User: A loop tryptophan, next to a proline, marks this site on a Bradyrhizobium DUF7665 domain-containing protein. What suits a nanobody here?

Target: MTPDHAALRADIDSLTFKLGSKRGKWGLEALEFPIAYFTIAAPKREQGPKRFLLRVDCRSYPALAPTSQLWDGRTDTALSVDQRPMGRTGVLVAFTPWNACLYHPIDRIARDHWPNQFEELTWKPGSTVLTLLEIVHGLINNPDYLVSTAPDAAAALRRTLVA

Starting nanobody: QVQLVESGGGLVQAGDSLRLSCAASGRIAKPPLLGWFRQAPGKERERVASIISKKGETDYADSVKGRFTISRDNAKRTLYLQMNTLKPEDTAVYYCAAFENPDKSYWGQGTQVTVSS

Backbone model:
Amino acid sequence: MTPDHAALRADIDSLTFKLGSKRGKWGLEALEFPIAYFTIAAPKREQGPKRFLLRVDCRSYPALAPTSQLWDGRTDTALSVDQRPMGRTGVLVAFTPWNACLYHPIDRIARDHWPNQFEELTWKPGSTVLTLLEIVHGLINNPDYLVSTAPDAAAALRRTLVA
Amino acid sequence: QVQLVESGGGLVQAGDSLRLSCAASGRIAKPPLLGWFRQAPGKERERVASIISKKGETDYADSVKGRFTISRDNAKRTLYLQMNTLKPEDTAVYYCAAFENPDKSYWGQGTQVTVSS
Repeated sequence: MTPDHAALRADIDSLTFKLGSKRGKWGLEALEFPIAYFTIAAPKREQGPKRFLLRVDCRSYPALAPTSQLWDGRTDTALSVDQRPMGRTGVLVAFTPWNACLYHPIDRIARDHWPNQFEELTWKPGSTVLTLLEIVHGLINNPDYLVSTAPDAAAALRRTLVA
Repeated sequence: QVQLVESGGGLVQAGDSLRLSCAASGRIAKPPLLGWFRQAPGKERERVASIISKKGETDYADSVKGRFTISRDNAKRTLYLQMNTLKPEDTAVYYCAAFENPDKSYWGQGTQVTVSS
């Protein structure tokens, strides 16, 4: 096990991660290092997914920021434009660009769009995958979040069993 | 104060083309993300197309992919939506939006597009 893999495993095995999972906020769906798949709870509603699937590329964790996308486990692709969460501002910013990342200062790919801005939101020493999970959970579980036609994350279990 | 103003909507027949324009009045701090959205009567607002200003990367709703093209003219500070092969189901009010940062968005008033069969 490489040092970056071991560091990620330690954070996933942490009490903080386990408490968030017991509270129903997130879960580990699969770990095929450097890729981790997490579930993120959505608000209880009659329509839309109960959980989103988040694919996180953890290469060189935690020295490099992860990059992540909401994922469709049935097709093994990023969510289509039509499936992404709709919202008013923060949810729209985070999930409207489809190309490769969470559009947020914490993300390895997106961070260069805000040079020297929003440093409190960036990946820094002491940041962990839990920092990322809290941000994504917070975006989805905020009144800004309106609707999504994404599939429920339970579909991802079928890819994990096949792989 | 920043305002976005859409233009170019109208009534057309199925198969026709239209080009929508979105002009900014006032100063917008170089927004990294721009987009077109639409809302048909009785339906939720939906994404149509987006463009990331830095690299020009685009994304489209499945229903418009191959028919619509988003583009930007940096010199004119104008966002465009070229809509080809229009269908009755494209009938909606079309809005442009600019996303300056994680917490700041600007929206236009909308322009009506009506496609008759």

Expert: Every structure and outcome here is computed, and none comes from measurement. Numbering runs sequentially along each chain, not by an antibody scheme. Substitutions are always in the binder.

User: The first trial is p.Ile52Leu + p.Lys104Ser. In CDR2, Ile52 rests against target Pro97 and His113; in CDR3, Lys104 grazes target Thr89. What happens?

Expert: The pair is predicted to boost binding and becomes the incumbent, the best design so far. Leu52 meets target Trp98, and Ser104 brushes target Val93. Binder Glu100 gains a backbone hydrogen bond to target Trp114, while binder Ser105 loses its bond to Thr89. Either substitution could be responsible.

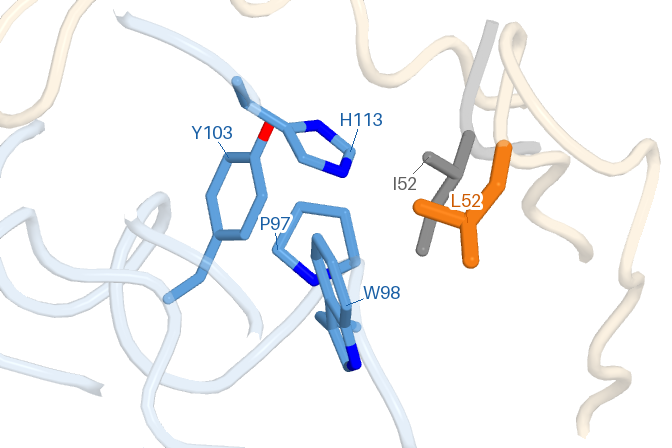
Here p.Ile52Leu appears with the old side chain gray, the new orange, and target Pro97, Trp98 and His113 blue. These views use one predicted model apiece and draw its polar contacts as dashes; the text follows the consensus of the predictions, so the two can differ.

User: What about p.Pro31Ile + p.Asn101Ser + p.Asp103Tyr + p.Ser105Val? Pro31 and Ser105 lack steady contacts, Asn101 meets target Phe118, and Asp103 skims target Thr89 and Gly90.

Expert: The modelled interaction gets much stronger, and all four carry forward. Ile31 makes no steady contact, Ser101 keeps Phe118, binder Tyr103 reaches target Phe118 and Leu121, and Val105 meets target Leu92. Together they probably bury more hydrophobic surface.

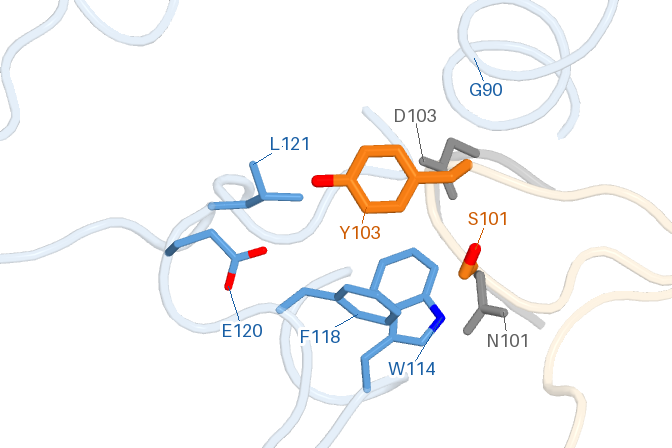
The substitutions p.Asn101Ser + p.Asp103Tyr appear beside target Phe118 and Leu121.

User: And p.Tyr103Gly, removing that ring from target Phe118 and Leu121?

Expert: Predicted binding is about the same, so the incumbent stays. Gly103 only grazes target Thr89, suggesting the ring is dispensable.

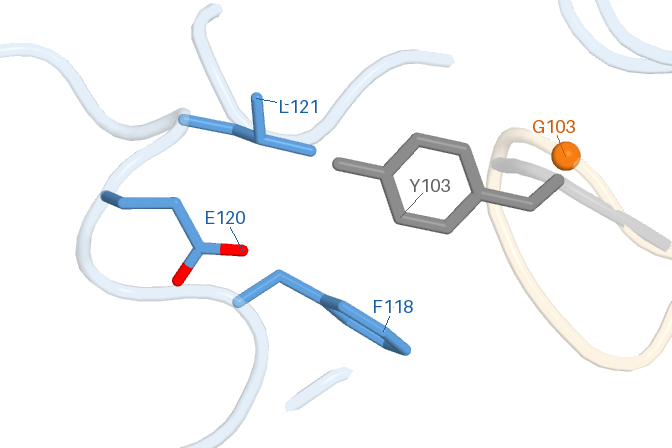
Target Phe118, Glu120 and Leu121 accompany p.Tyr103Gly.

User: How does p.Leu33Val fare? This CDR1 leucine touches target Pro97 and the target's own Tyr103.

Expert: The modelled interaction holds steady, and Leu33 remains. Valine keeps both partners, so a shorter hydrophobic side chain apparently suffices.

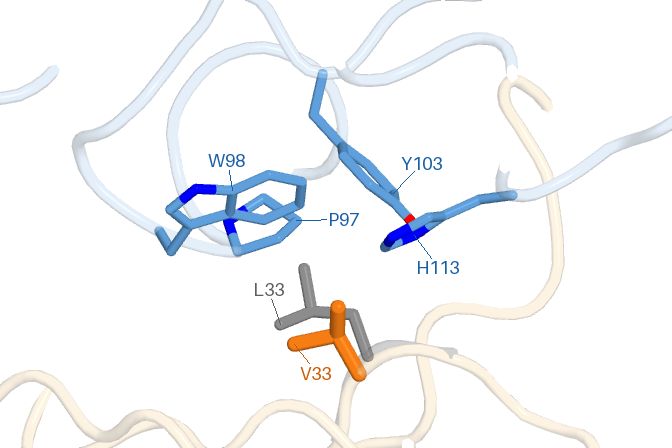
This view shows p.Leu33Val with target Pro97 and Tyr103.

User: What of p.Phe99Tyr + p.Ser101Val? In CDR3, Phe99 lies against target Leu92, Val93 and Thr96, and Ser101 against target Phe118.

Expert: This design is predicted to bind far worse. Tyr99 contacts target Val93 and Pro97, Val101 only skims Val93 and Phe118, and binder Arg47 loses a hydrogen bond to the backbone of target Phe95. The hydroxyl may suit this nonpolar patch poorly, or valine may crowd the loop.

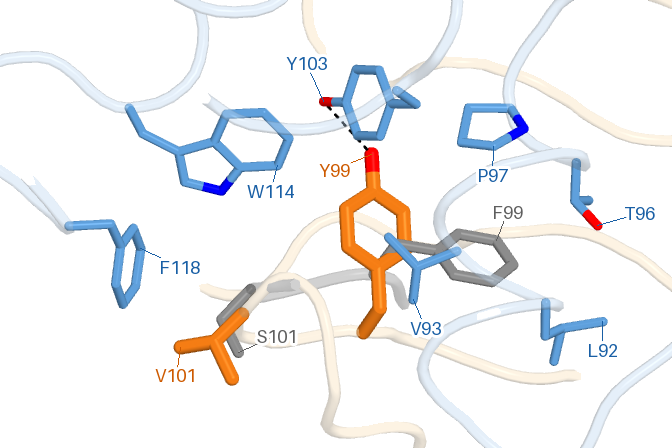
Target Leu92, Val93 and Phe118 frame p.Phe99Tyr + p.Ser101Val.

User: And p.Leu33Met + p.Phe99Glu + p.Pro102Asp + p.Val105Gly? Leu33 and Phe99 sit as before, Pro102 nestles among target Pro105, Trp114, Phe118 and Leu121, and Val105 touches target Leu92.

Expert: The set is predicted to diminish binding greatly. The binder cannot be placed reliably, so its contacts are unknown. Burying carboxylates against hydrophobic patches is plausibly costly.

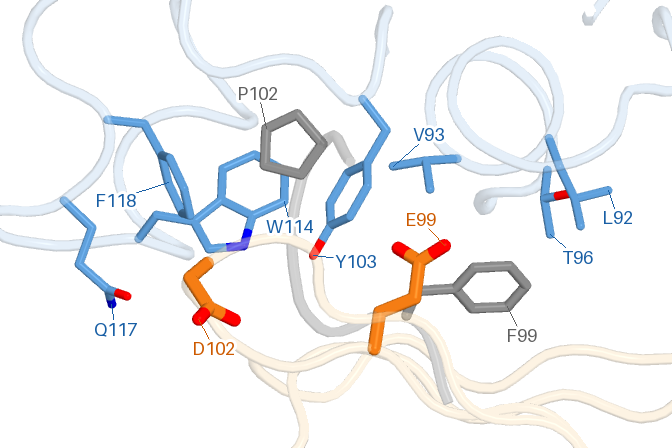
Overlaid on the incumbent's pose, p.Phe99Glu + p.Pro102Asp appear near target Leu92, Trp114 and Phe118.

User: What follows from p.Glu57Thr + p.Ser101Ala + p.Pro102Thr + p.Ser104Gly? Glu57 brushes target Trp98, Ser104 brushes target Val93, and Ser101 and Pro102 share target Phe118.

Expert: The modelled interaction gets much weaker. The pose shifts and binder Glu100 loses its backbone bond. Ala101 meets target Trp114 and Phe118, but Thr102 retains only target Leu121. Losing proline's rigid ring may unsettle CDR3.

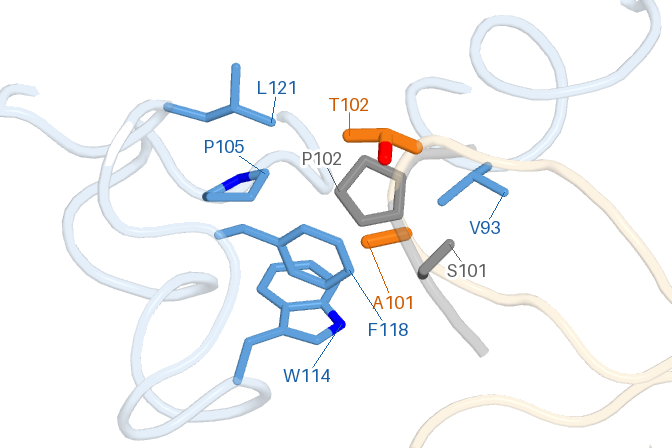
Shown are p.Ser101Ala + p.Pro102Thr and target Trp114, Phe118 and Leu121.

User: How about p.Pro32Glu + p.Ser50Gln + p.Leu52Thr + p.Val105Ile? Pro32, Leu52 and Val105 contact target His113, Trp98 and Leu92 respectively; Ser50 skims target Thr96 through Trp98.

Expert: It is predicted to bind far worse. Glu32, Gln50 and Thr52 find no steady partners, and Ile105 moves to target Val93. The polar replacements may fit this surface poorly.

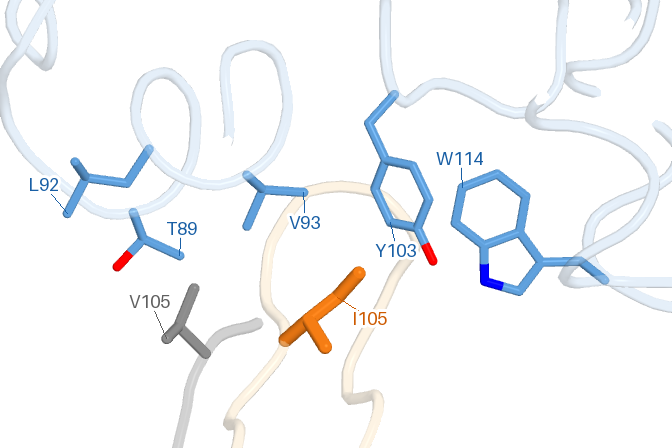
Target Leu92 and Val93 are drawn with p.Val105Ile.

User: And p.Lys54His + p.Pro102Val + p.Tyr103Phe + p.Ser104Phe? Lys54 grazes target Asp112, Ser104 grazes target Val93, and binder Pro102 and Tyr103 share target Phe118 and Leu121.

Expert: These are predicted to diminish binding. Phe103 keeps both partners, while Val102 holds only target Pro105 and Trp114. His54 and Phe104 touch little. Reduced coverage at 102 is one possible cause.

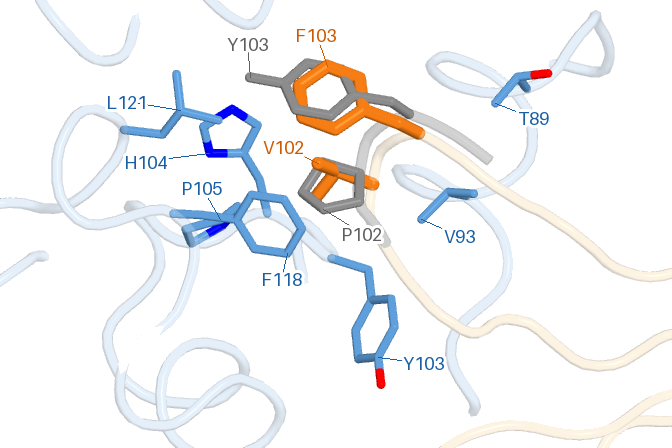
The close-up shows p.Pro102Val + p.Tyr103Phe with target Pro105, Phe118 and Leu121.

User: What about p.Asp59Gly + p.Phe99Leu + p.Glu100Tyr + p.Tyr103Asn? In CDR2, Asp59 touches target Val81 and Trp98, forms a salt bridge with target Arg84 and hydrogen-bonds to target Asn99's backbone. The others sit as before.

Expert: Predicted binding hardly moves, and the incumbent stands. Gly59 and Asn103 barely reach the target, but Leu99 keeps phenylalanine's partners and Tyr100 keeps the backbone bond, which may be enough.

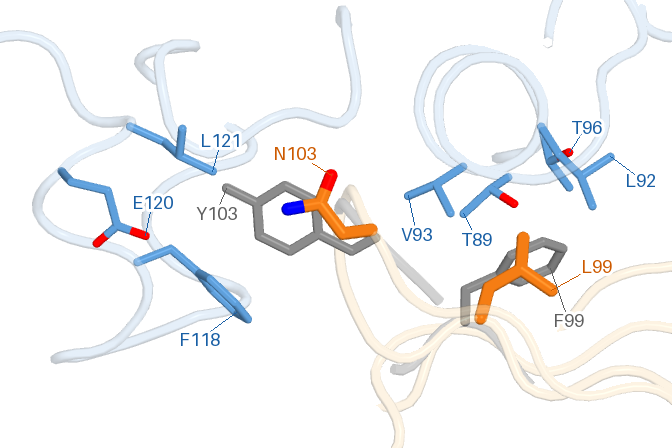
Target Leu92, Val93 and Phe118 accompany p.Phe99Leu + p.Tyr103Asn.

User: And p.Asp59Gln alone, at that salt bridge with target Arg84?

Expert: The modelled interaction is similar, so Asp59 stays. Gln59 meets target Pro97 instead, suggesting the bridge adds little overall.

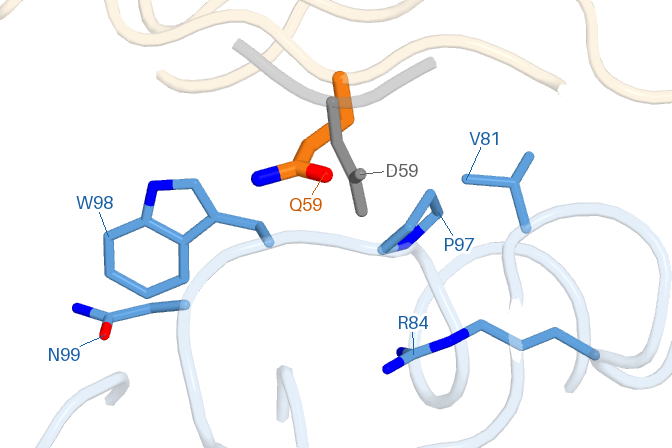
Here p.Asp59Gln appears with target Arg84, Pro97 and Asn99.

User: What does p.Tyr103Arg do, where tyrosine lies against target Phe118 and Leu121?

Expert: It is predicted to bind about equally and is not kept. Arginine only brushes those residues and target Thr89 and Glu120, apparently forming no salt bridge.

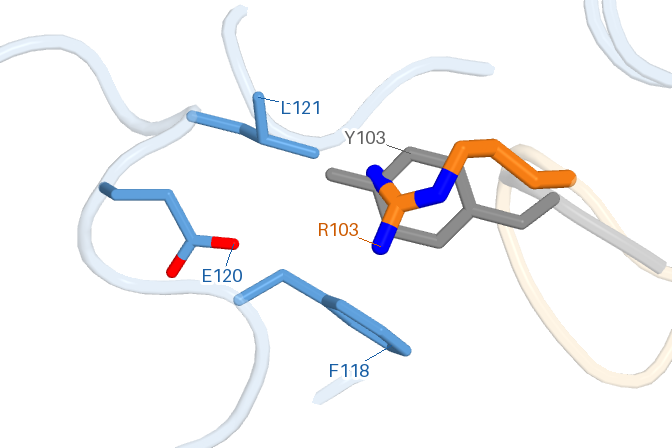
Target Phe118, Glu120 and Leu121 frame p.Tyr103Arg.

User: How about p.Ser50Gly? This CDR2 serine lightly touches target Thr96, Pro97 and Trp98.

Expert: It is predicted to bind better and becomes the incumbent. Gly50 only grazes Pro97, but binder Leu33, Phe37 and Arg47 gain contacts with target Trp98, Pro97 and Phe95 respectively, although Arg47 releases Thr96. Removing the side chain probably lets this target loop settle closer.

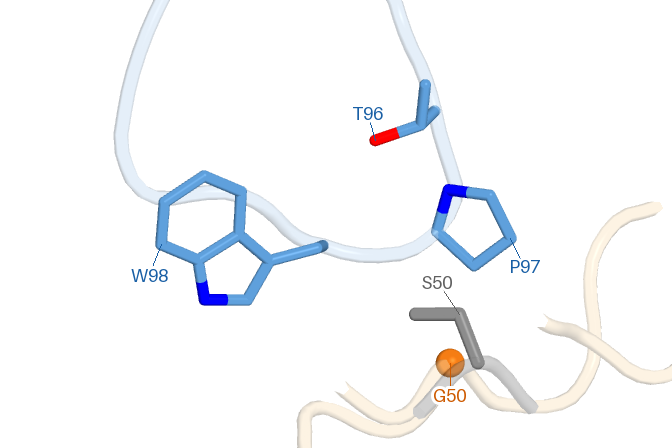
This view shows p.Ser50Gly with target Thr96, Pro97 and Trp98.

User: And p.Pro32Asp + p.Gly50Ser + p.Glu57Lys + p.Val105Ala? Pro32 meets target His113, Gly50 grazes target Pro97, Glu57 now hydrogen-bonds to target Trp98, and Val105 touches target Leu92.

Expert: The modelled interaction gets far weaker. Asp32 keeps His113, Lys57 touches Trp98 without the bond, and Ala105 loses Leu92. Restoring serine probably explains part of the drop.

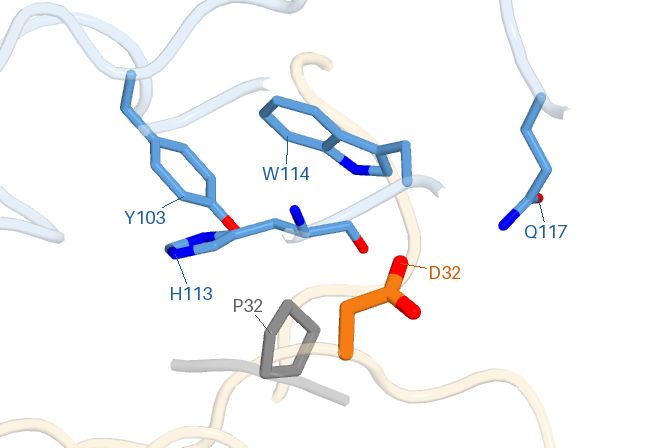
Target His113 and Trp114 are drawn with p.Pro32Asp.

User: What of p.Tyr103His, again beside target Phe118 and Leu121?

Expert: Predicted binding is essentially unchanged, and tyrosine stays. Histidine keeps only Phe118, and binder Pro102 also loses Leu121, so those contacts seem expendable.

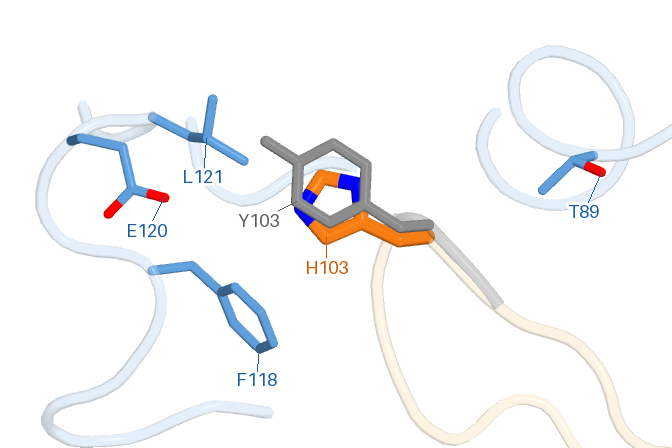
Shown are p.Tyr103His and target Phe118 and Leu121.

User: And p.Leu33Gly + p.Phe99Leu + p.Glu100Arg + p.Pro102Arg? Leu33 touches target Thr96, Trp98 and Tyr103, Phe99 covers the patch around target Val93, and Glu100 and Pro102 engage target Trp114.

Expert: The variant is predicted to bind far worse, with no dependable placement. Since leucine at 99 is tolerated in another combination, likelier causes include stripping Leu33 or forcing arginine into Pro102's hydrophobic niche.

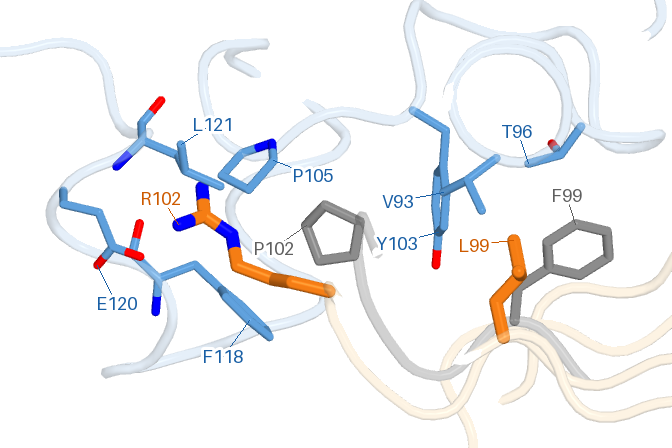
Overlaid on the incumbent's pose, p.Phe99Leu + p.Pro102Arg appear near target Val93, Pro105 and Phe118.

User: Which design is best overall?

Expert: The one carrying p.Pro31Ile + p.Ser50Gly + p.Ile52Leu + p.Asn101Ser + p.Asp103Tyr + p.Lys104Ser + p.Ser105Val. It is predicted to bind far better than the start, with a confidently modelled interface.

Its sequence: QVQLVESGGGLVQAGDSLRLSCAASGRIAKIPLLGWFRQAPGKERERVAGILSKKGETDYADSVKGRFTISRDNAKRTLYLQMNTLKPEDTAVYYCAAFESPYSVYWGQGTQVTVSS

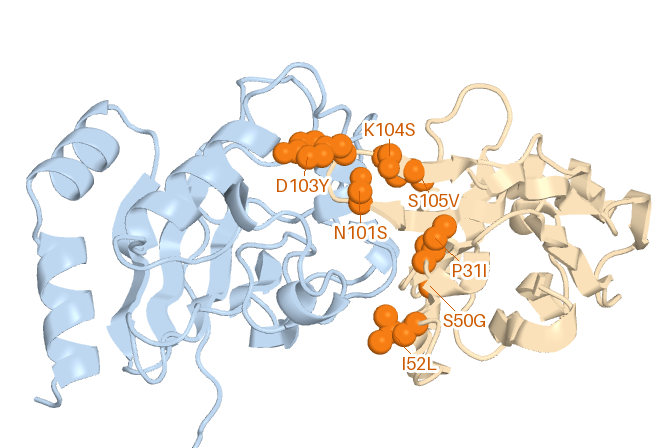
The whole complex shows the target pale blue, the binder pale orange and the substituted side chains as orange spheres.

User: What does this target want from a binder?

Expert: The predictions favor nonpolar cover for two patches: binder Phe37, Phe99, Val105 and Trp107 around target Leu92, and binder Pro102 against target Trp114 and Phe118. Near target Pro97 and Trp98, they favor glycine at binder position 50, flanked by aliphatic residues at 33 and 52. The binder's framework Arg47, CDR2 Glu57 and Glu100 backbone supply hydrogen bonds, while its positions 59 and 103 tolerate variety.

They disfavor replacing binder Pro102, putting polar groups at 99 or acids at 32, and shrinking Val105, although each of these warnings rests on combined substitutions.